The target was a DUF2313 domain-containing protein from Lachnospiraceae. Its binding site brought together helix and loop residues from three stretches of the chain: one near the N-terminus, one about a third of the way along, and one in the second half.

Target sequence: MSAFLGPIHYWLYNKIMLQEKIVEELLSLNEEEEFVQGLDDSTVMLCGIIENQPLENMIDTGNIHGWLQEKIHIVENRLSYVVTAITKENADRMEQILERVYQVGVEVYNSLEQKDDITSAEQIFKLLNDMLLDGMPCDHINEIVSSTSDEVEFRRTRCIHEVYWLEQGGLVMNYYEIRTKFVQGLLANTAFEYVADDEGNYHIRRK

Starting minibinder, 70 residues: NYPALAALTDEERAAVADYAQLFLISGNPTEQDYVELRRNLLEGGPPSFDEALVDEIIADLRAAVEEARQ

A model of the two together, with the target as the first chain:
């Protein structure tokens, strides 16, 4: 029996899988640079795994919300653990993490099928809202402050990621650095840029 | 009293509960949350969910949210 899955379930799952793609790239970086021995195994043991299979083949049809919530917790913990482990003994390793994340952003943009349809800051904002994992839809994490075709300004209403970083003894600032670099890579070959100001507001604007 | 919700099968009610948790559990849903909830119930819900039934289900959910806020 298949679950009663709708657009919102696939929307959330796609975000979970994009964040897991970033985690997997950082595990590859770790192996290439030999930063932390056994990190792949310890990440599985301490945080769990995210399997890359069609949602309908894995989801718990008896508890769809709980299953998705658990996968969100797993992928959030996987990211915080991996980044914190890599940077624990040498904070300068963050530079290589950010470079790899930027390139993931470039690759994700290059794989989009309808790039020509992205001609406004508002379409960029929707793209980010469809890609970046900010809890559940009802959490309303990103609030639009102003919106035109040339510029969207939005604000984070609260931080829901900090708990995962505190649990790992890491810094939530690293989460937002990674997020910014990913988005900058995503927009690198577009007419738009992504900028954070010092008041926790974000701008998507034409270059 | 929530007559549309009460009339659902257990499977149908569980489906409604799963979608409602995604859109409504924060306690302060917007009208857009209800628009998206409606779309998802129609597109992803049980085959028995037509527009009339879904509109009744959403009316019950609105009432339940309002009652819980008191």
């Amino acid at each position: 029996m298949s679950a009663f899955l709708g657009p919102i379930h696939y929307w959330l799952y796609n975000k979970i899988m994009l964040q897991e793609k970033i985690v997997e790239e950082l595990l590859s970086l770790n192996e290439e640079e030999e930063f932390v021995q056994g990190l792949d195994d310890s990440t599985v043991m301490l945080c769990g795994i995210i399997e890359n299979q069609p949602l309908e083949n894995m989801i718990d049809t008896g508890n769809i919300h709980g299953w998705l919530q658990e996968k969100i917790h797993i992928v959030e913990n996987r990211l915080s653990y991996v980044v914190t482990a890599i940077t624990k003994e040498n904070a300068d390793r963050m530079e290589q993490i950010l470079e790899r994340v930027y390139q993931v952003g470039v690759e994700v943009y290059n794989s989009l099928e309808q790039k020509d349809d992205i001609t406004s800051a508002e379409q960029i904002f929707k793209l980010l809202n469809d890609m970046l994992l900010d809890g559940m839809p009802c959490d309303h994490i990103n609030e639009i402050v102003s919106s035109t075709s040339d510029e969207v300004e939005f604000r984070r209403t609260r931080c829901i990621h900090e708990v995962y970083w505190l649990e790992q003894g890491g810094l939530v600032m690293n989460y937002y650095e990674i997020r910014t670099k990913f988005v900058q890579g995503l927009l690198a070959n577009t007419a738009f840029e992504y900028v954070a100001d010092d008041e926790g507001n974000y701008h998507i604007r034409r270059k | 009293n929530y007559p549309a919700l009460a009339a659902l099968t257990d499977e149908e009610r569980a489906a409604v509960a799963d979608y409602a948790q995604l859109f409504l559990i924060s306690g302060n849903p917007t009208e857009q949350d209800y628009v998206e909830l409606r779309r998802n119930l129609l597109e992803g819900g049980p085959p028995s969910f037509d527009e009339a039934l879904v509109d009744e289900i959403i009316a019950d959910l609105r009432a339940a949210v309002e009652e819980a806020r008191q």

None of these binders was made or assayed, so all structures and outcomes are computed predictions.

In the starting model, binder helix 2 supplied much of the interface. Its E11 and A15 lay against target F4, Y19 against target G6, I8 and H9, and D18 and Q21 against target I64 and H65, respectively. Binder L22 and F23 bridged target I8 and the segment around M136 and P137, and the following loop met target C138. From helix 3, binder R39, N40 and E43 gathered around target P7, while D33 hydrogen-bonded to target H140. A script chose the swaps, and each variant was built on and compared with the best design so far, here called the reference.

S26N, in the binder loop after helix 2, was predicted to be advantageous. Serine had simply rested against target C138. Asparagine kept that contact and added a hydrogen bond to the C138 backbone, probably because its longer side chain could reach a main-chain group that the serine hydroxyl could not. This variant became the reference.

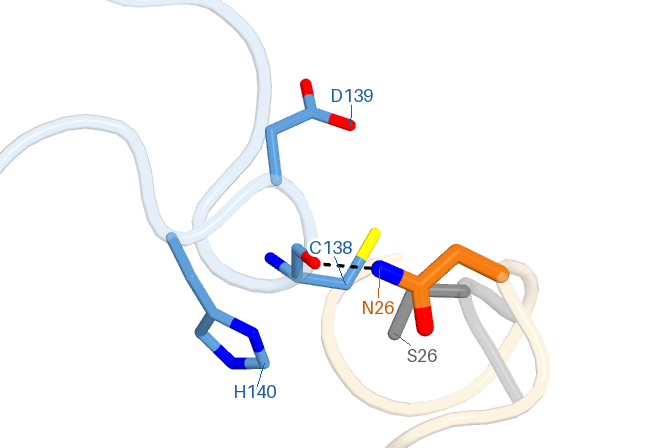
S26N beside target C138, D139 and H140, with the old side chain in gray, the new one in orange and target residues in blue. Dashes in these pictures mark polar contacts in a single prediction; the description keeps to bonds found in a majority of the models.

A15V, on helix 2, was predicted to be tolerated, with no clear gain or loss. Both alanine and valine sat against target F4, so the extra methyl groups found no new partner. A small side chain seemed sufficient next to that aromatic ring, and the reference kept A15.

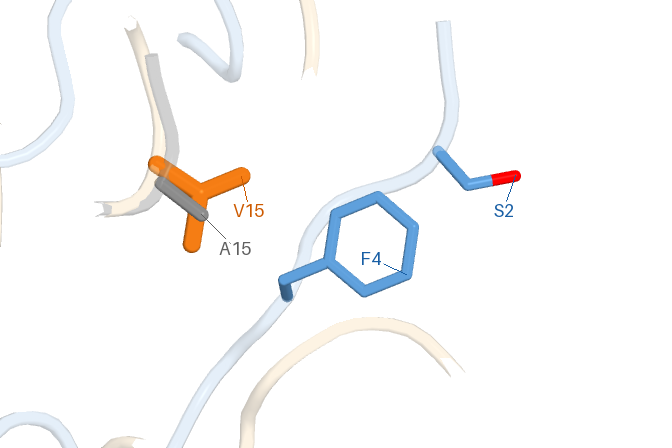
A15V with target S2 and F4.

The calculation favored L22F, farther along helix 2. Leucine had contacted target I8, H65 and M136. Phenylalanine retained these and also reached target H9, L12, L68 and P137, while the main-chain hydrogen bond between binder position 22 and target C138 survived. The broad ring appeared to fill a largely hydrophobic pocket, where all three stretches of the site met, more completely than leucine had. F22 was carried forward.

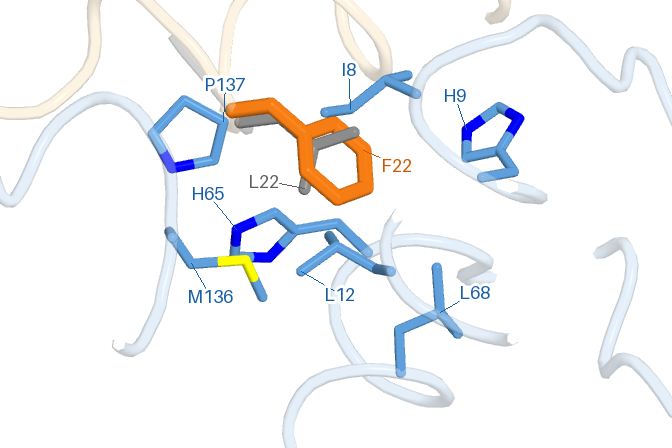
L22F among target I8, H9, L12, H65, L68, M136 and P137.

N40K, on helix 3, was predicted to be severely damaging. Asparagine had nestled against target P7 and I8 and hydrogen-bonded to the I8 backbone. The lysine variant could not be placed reliably on the target, so its contacts were unknown. A long, charged side chain was plausibly a poor substitute for a compact neutral amide so close to the target's main chain.

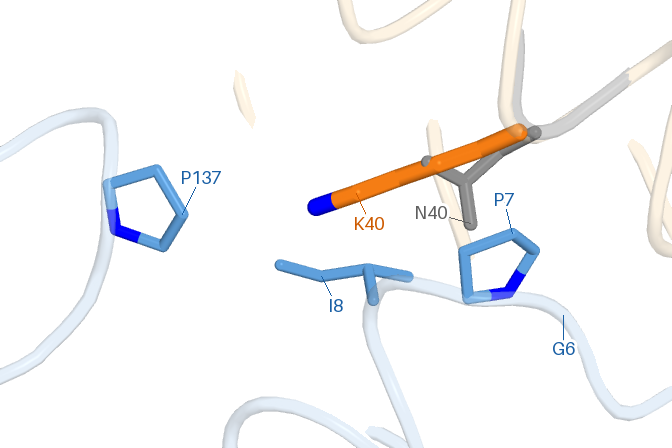
N40K, overlaid on the reference pose, with target G6, P7, I8 and P137.

At the same position, N40F was strongly disfavored by the calculation. Again, no trustworthy binding arrangement emerged. Phenylalanine might look like a good match for nonpolar target P7 and I8, but its ring cannot replace asparagine's hydrogen bond to the backbone, and it may also have been too bulky. N40 stayed.

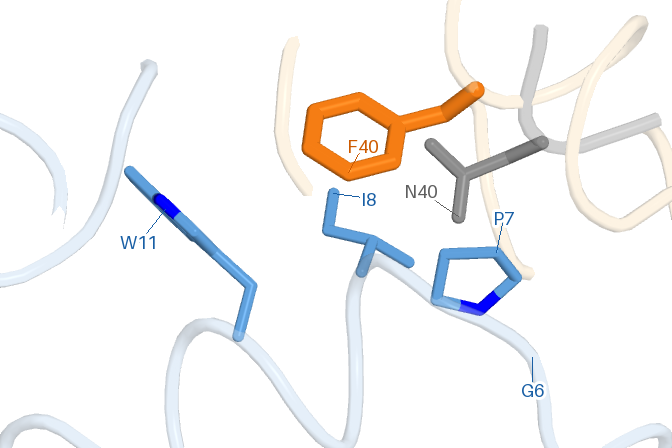
N40F near target G6, P7, I8 and W11.

G44F, also on helix 3, was predicted to be highly damaging. Glycine had only grazed target L5, G6 and P7, and with phenylalanine the binder's placement became uncertain. A likely explanation was that the helix passed too close to this target segment to admit a ring. Sparse contacts around a glycine need not mean that there is room to fill.

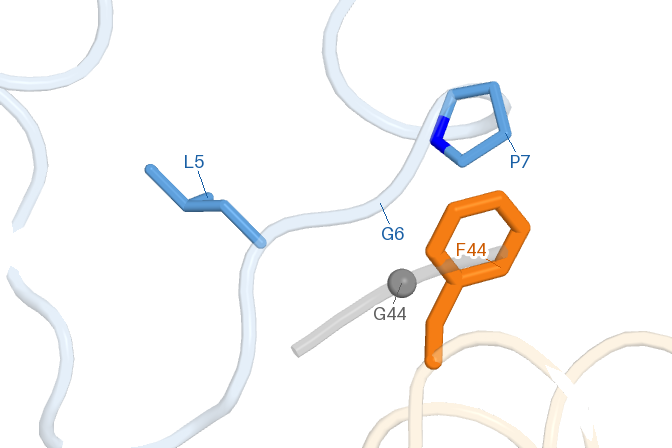
G44F alongside target L5, G6 and P7.

N40Q was predicted to be tolerated, coming out about level with the reference. Glutamine reproduced asparagine's contacts with target P7 and I8, including the hydrogen bond to the I8 backbone, although binder R39 lost its contact with target P7. This suggested that the amide group mattered more than the exact length of the side chain. With nothing gained, asparagine was retained.

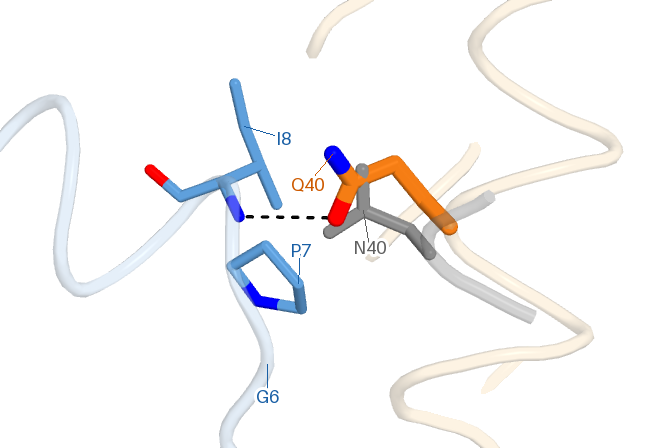
N40Q with target G6, P7 and I8.

On helix 4, A63E was favored by the calculation. Neither alanine nor glutamate made any persistent contact with the target, so the interface contacts did not explain the result. An effect on the binder's own helix or overall charge was possible, but only a guess. E63 joined N26 and F22 in the reference.

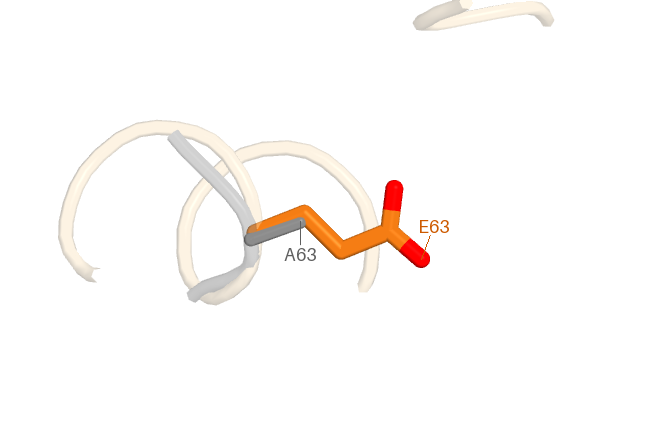
A63E on the binder, with no target residue near enough to be drawn.

The calculation was indifferent to L24I, on helix 2. Leucine and isoleucine each just brushed target C138. Moving the branch point of a hydrophobic side chain apparently mattered little at a position so marginal to the interface, and L24 remained.

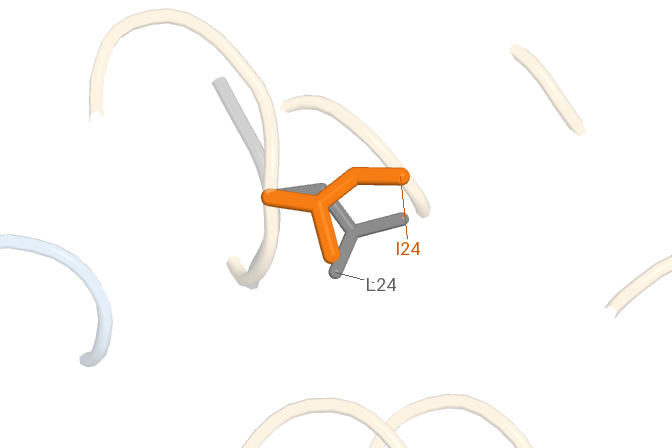
L24I on the binder, with no target residue within drawing range.

F22N was predicted to be very damaging. It removed the ring that had sat among target I8, H9, L12, H65, L68, M136 and P137, and left no dependable model of the complex. Asparagine is smaller and polar, so it would presumably leave the pocket underfilled while putting an amide among mostly nonpolar neighbors.

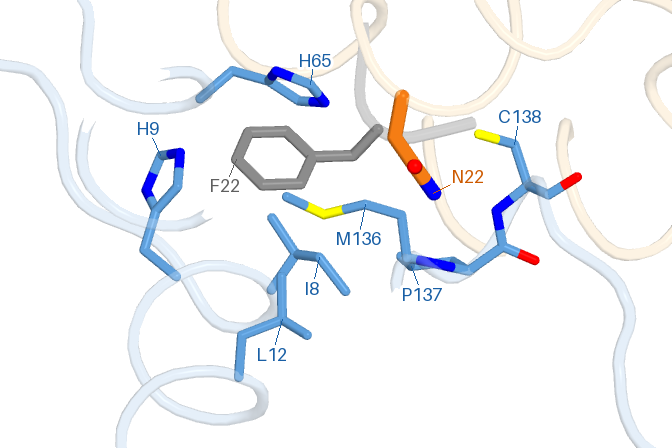
F22N, superimposed on the reference pose, with target I8, H9, L12, H65, M136, P137 and C138.

Back on helix 3, the calculation heavily disfavored N40Y. Tyrosine still lay against target P7 and I8, but the hydrogen bond to the I8 backbone was gone. Elsewhere, binder D18 lost a hydrogen bond to the backbone of target H65, binder Y19 lost its packing against target G6, and binder R39 parted from target P7. The large ring may have shifted the binder, which would explain losses on both helices. Of the residues tried at position 40, only the amides held up.

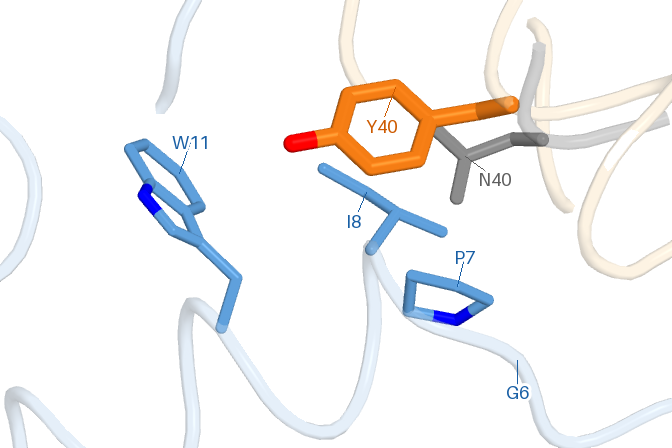
N40Y next to target G6, P7, I8 and W11.

F22A was sharply disfavored by the calculation. With the ring cut back to a methyl group, the binder had no reliable position on the target. Alanine could in principle still form the main-chain hydrogen bond to target C138, so the lost side-chain packing was the likelier cause. The order at this position, phenylalanine above leucine and far above asparagine or alanine, fitted a need for hydrophobic volume.

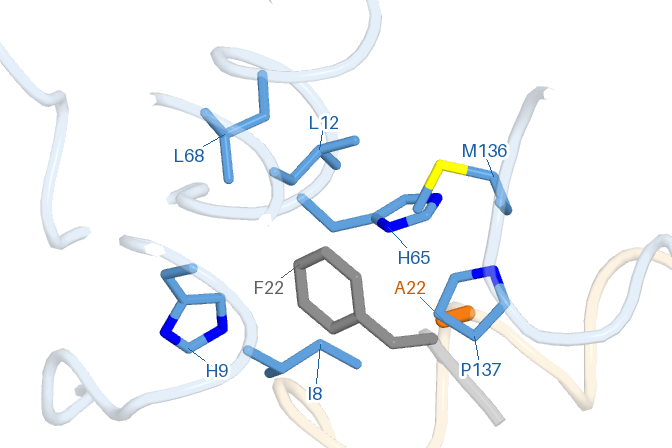
F22A amid target I8, H9, L12, H65, L68, M136 and P137.

Q21R, on helix 2, was predicted to be seriously damaging. Glutamine had leaned on target H65, whereas arginine contacted target I8 instead. Binder D18 also lost its packing against target I64, as did binder R39 against target P7. These changes suggested that the long, positively charged side chain was poorly accommodated beside H65 and that the binder had settled differently.

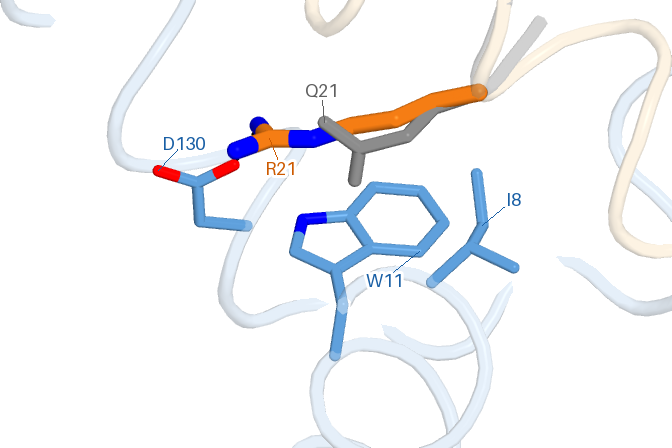
Q21R, with the reference binder laid onto the variant's pose, near target I8, W11 and D130.

I25G, in the loop after helix 2, was predicted to be advantageous. Isoleucine had packed against target C138 in the starting design, but by now it made only glancing contact, as did glycine. The gains appeared elsewhere: binder D18 formed a hydrogen bond to the backbone of target I64, and binder Q21 formed one to target H65. Glycine allows backbone angles that isoleucine resists, which may have let helix 2 seat better. The swap entered the reference.

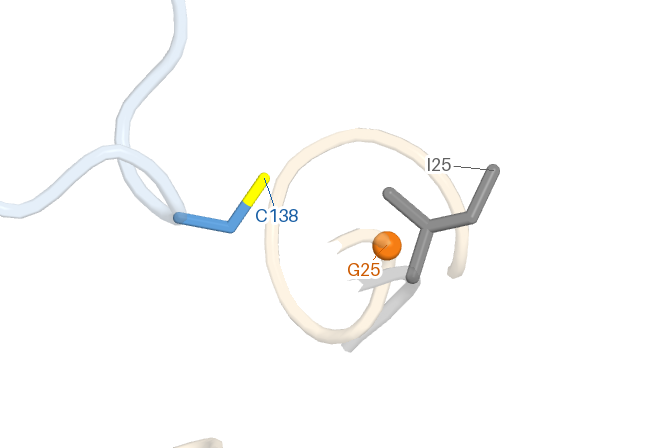
I25G beside target C138.

Q21L was predicted to be tolerated, without improving on the reference. Leucine stayed against target H65 but could not make glutamine's hydrogen bond to it. Either that bond contributed little or nonpolar contact made up for it. Together with the arginine result, this pointed to a preference for a medium-sized, uncharged side chain here. Q21 was kept.

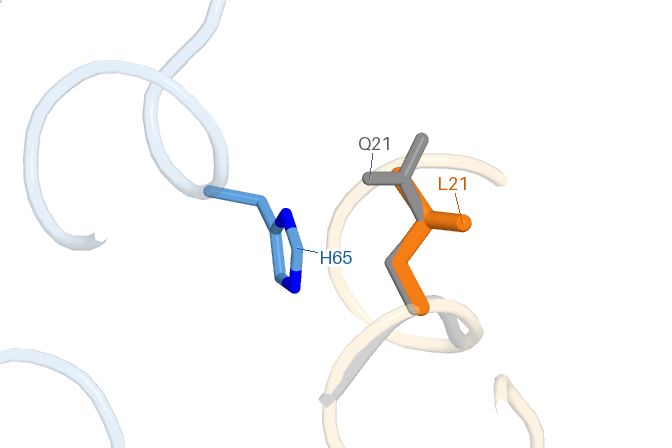
Q21L with target H65.

F23W, on helix 2, was neither favored nor disfavored by the calculation. Tryptophan covered target I8 and P137 just as phenylalanine had. Binder Y19 picked up packing against target F4, while binder R39 lost contact with target P7. There seemed to be room for the larger ring but no net benefit, so F23 remained.

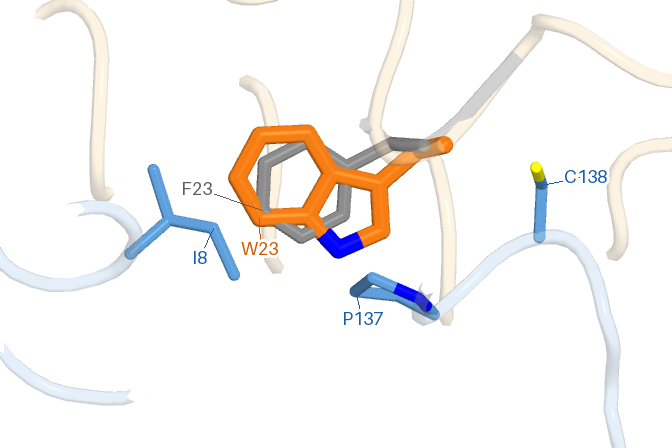
F23W near target I8, P137 and C138.

Y19Q, also on helix 2, was predicted to be deeply damaging. Tyrosine had hydrogen-bonded to the backbone of target F4 and G6 while lying across target G6, I8 and H9. Glutamine made neither bond and scarcely reached that surface. The hydrogen bonds from binder D18 to the target I64 backbone and from binder Q21 to target H65 also disappeared, along with the contact between binder R39 and target P7. Tyrosine's rigid ring probably both supplied packing and held its hydroxyl in place, a combination that a flexible amide could not offer. The swap was not kept.

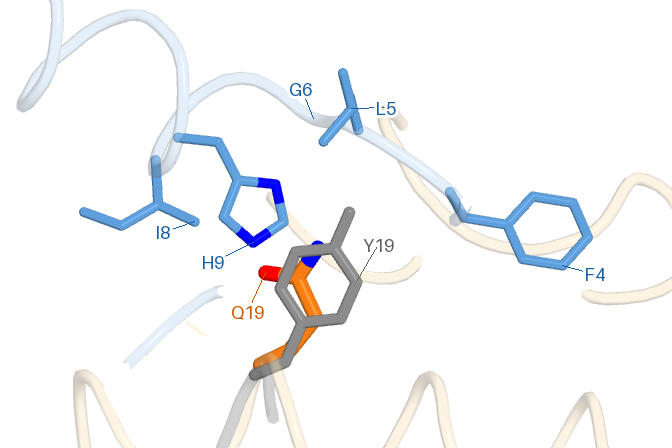
Y19Q with target F4, L5, G6, I8 and H9.

The best design overall carried L22F+I25G+S26N+A63E. The calculation favored it by a large margin over the starting binder, and its interface was modelled with confidence.

Final sequence: NYPALAALTDEERAAVADYAQFFLGNGNPTEQDYVELRRNLLEGGPPSFDEALVDEIIADLREAVEEARQ

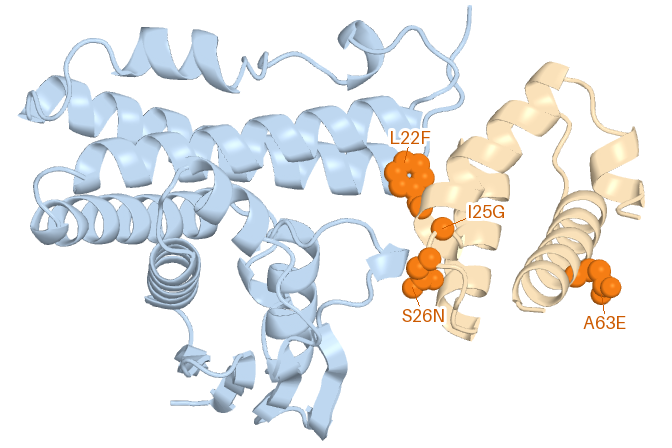
The whole final complex, with the target in pale blue, the binder in pale orange and the side chains changed by L22F+I25G+S26N+A63E as orange spheres.

Against this target, the predictions favored hydrophobic filling of a central pocket, surrounded by hydrogen bonds to the target's backbone. Binder positions 22, 19 and 40 appeared to carry the interface. Position 22 did best with phenylalanine in the pocket lined by target I8, H9, L12, H65, L68 and M136. Position 19 called for tyrosine reaching the backbone of target F4 and G6, and position 40 for a neutral amide, asparagine or glutamine, bonded to the backbone of target I8.

Around that core, the predictions favored asparagine at binder position 26 for the backbone of target C138, glycine at 25, and, for unclear reasons, glutamate at 63. They allowed alanine or valine at 15, glutamine or leucine at 21, phenylalanine or tryptophan at 23, and leucine or isoleucine at 24. They argued for avoiding small or polar residues at 22, glutamine at 19, lysine or aromatic rings at 40, arginine at 21, and a bulky ring in place of binder G44.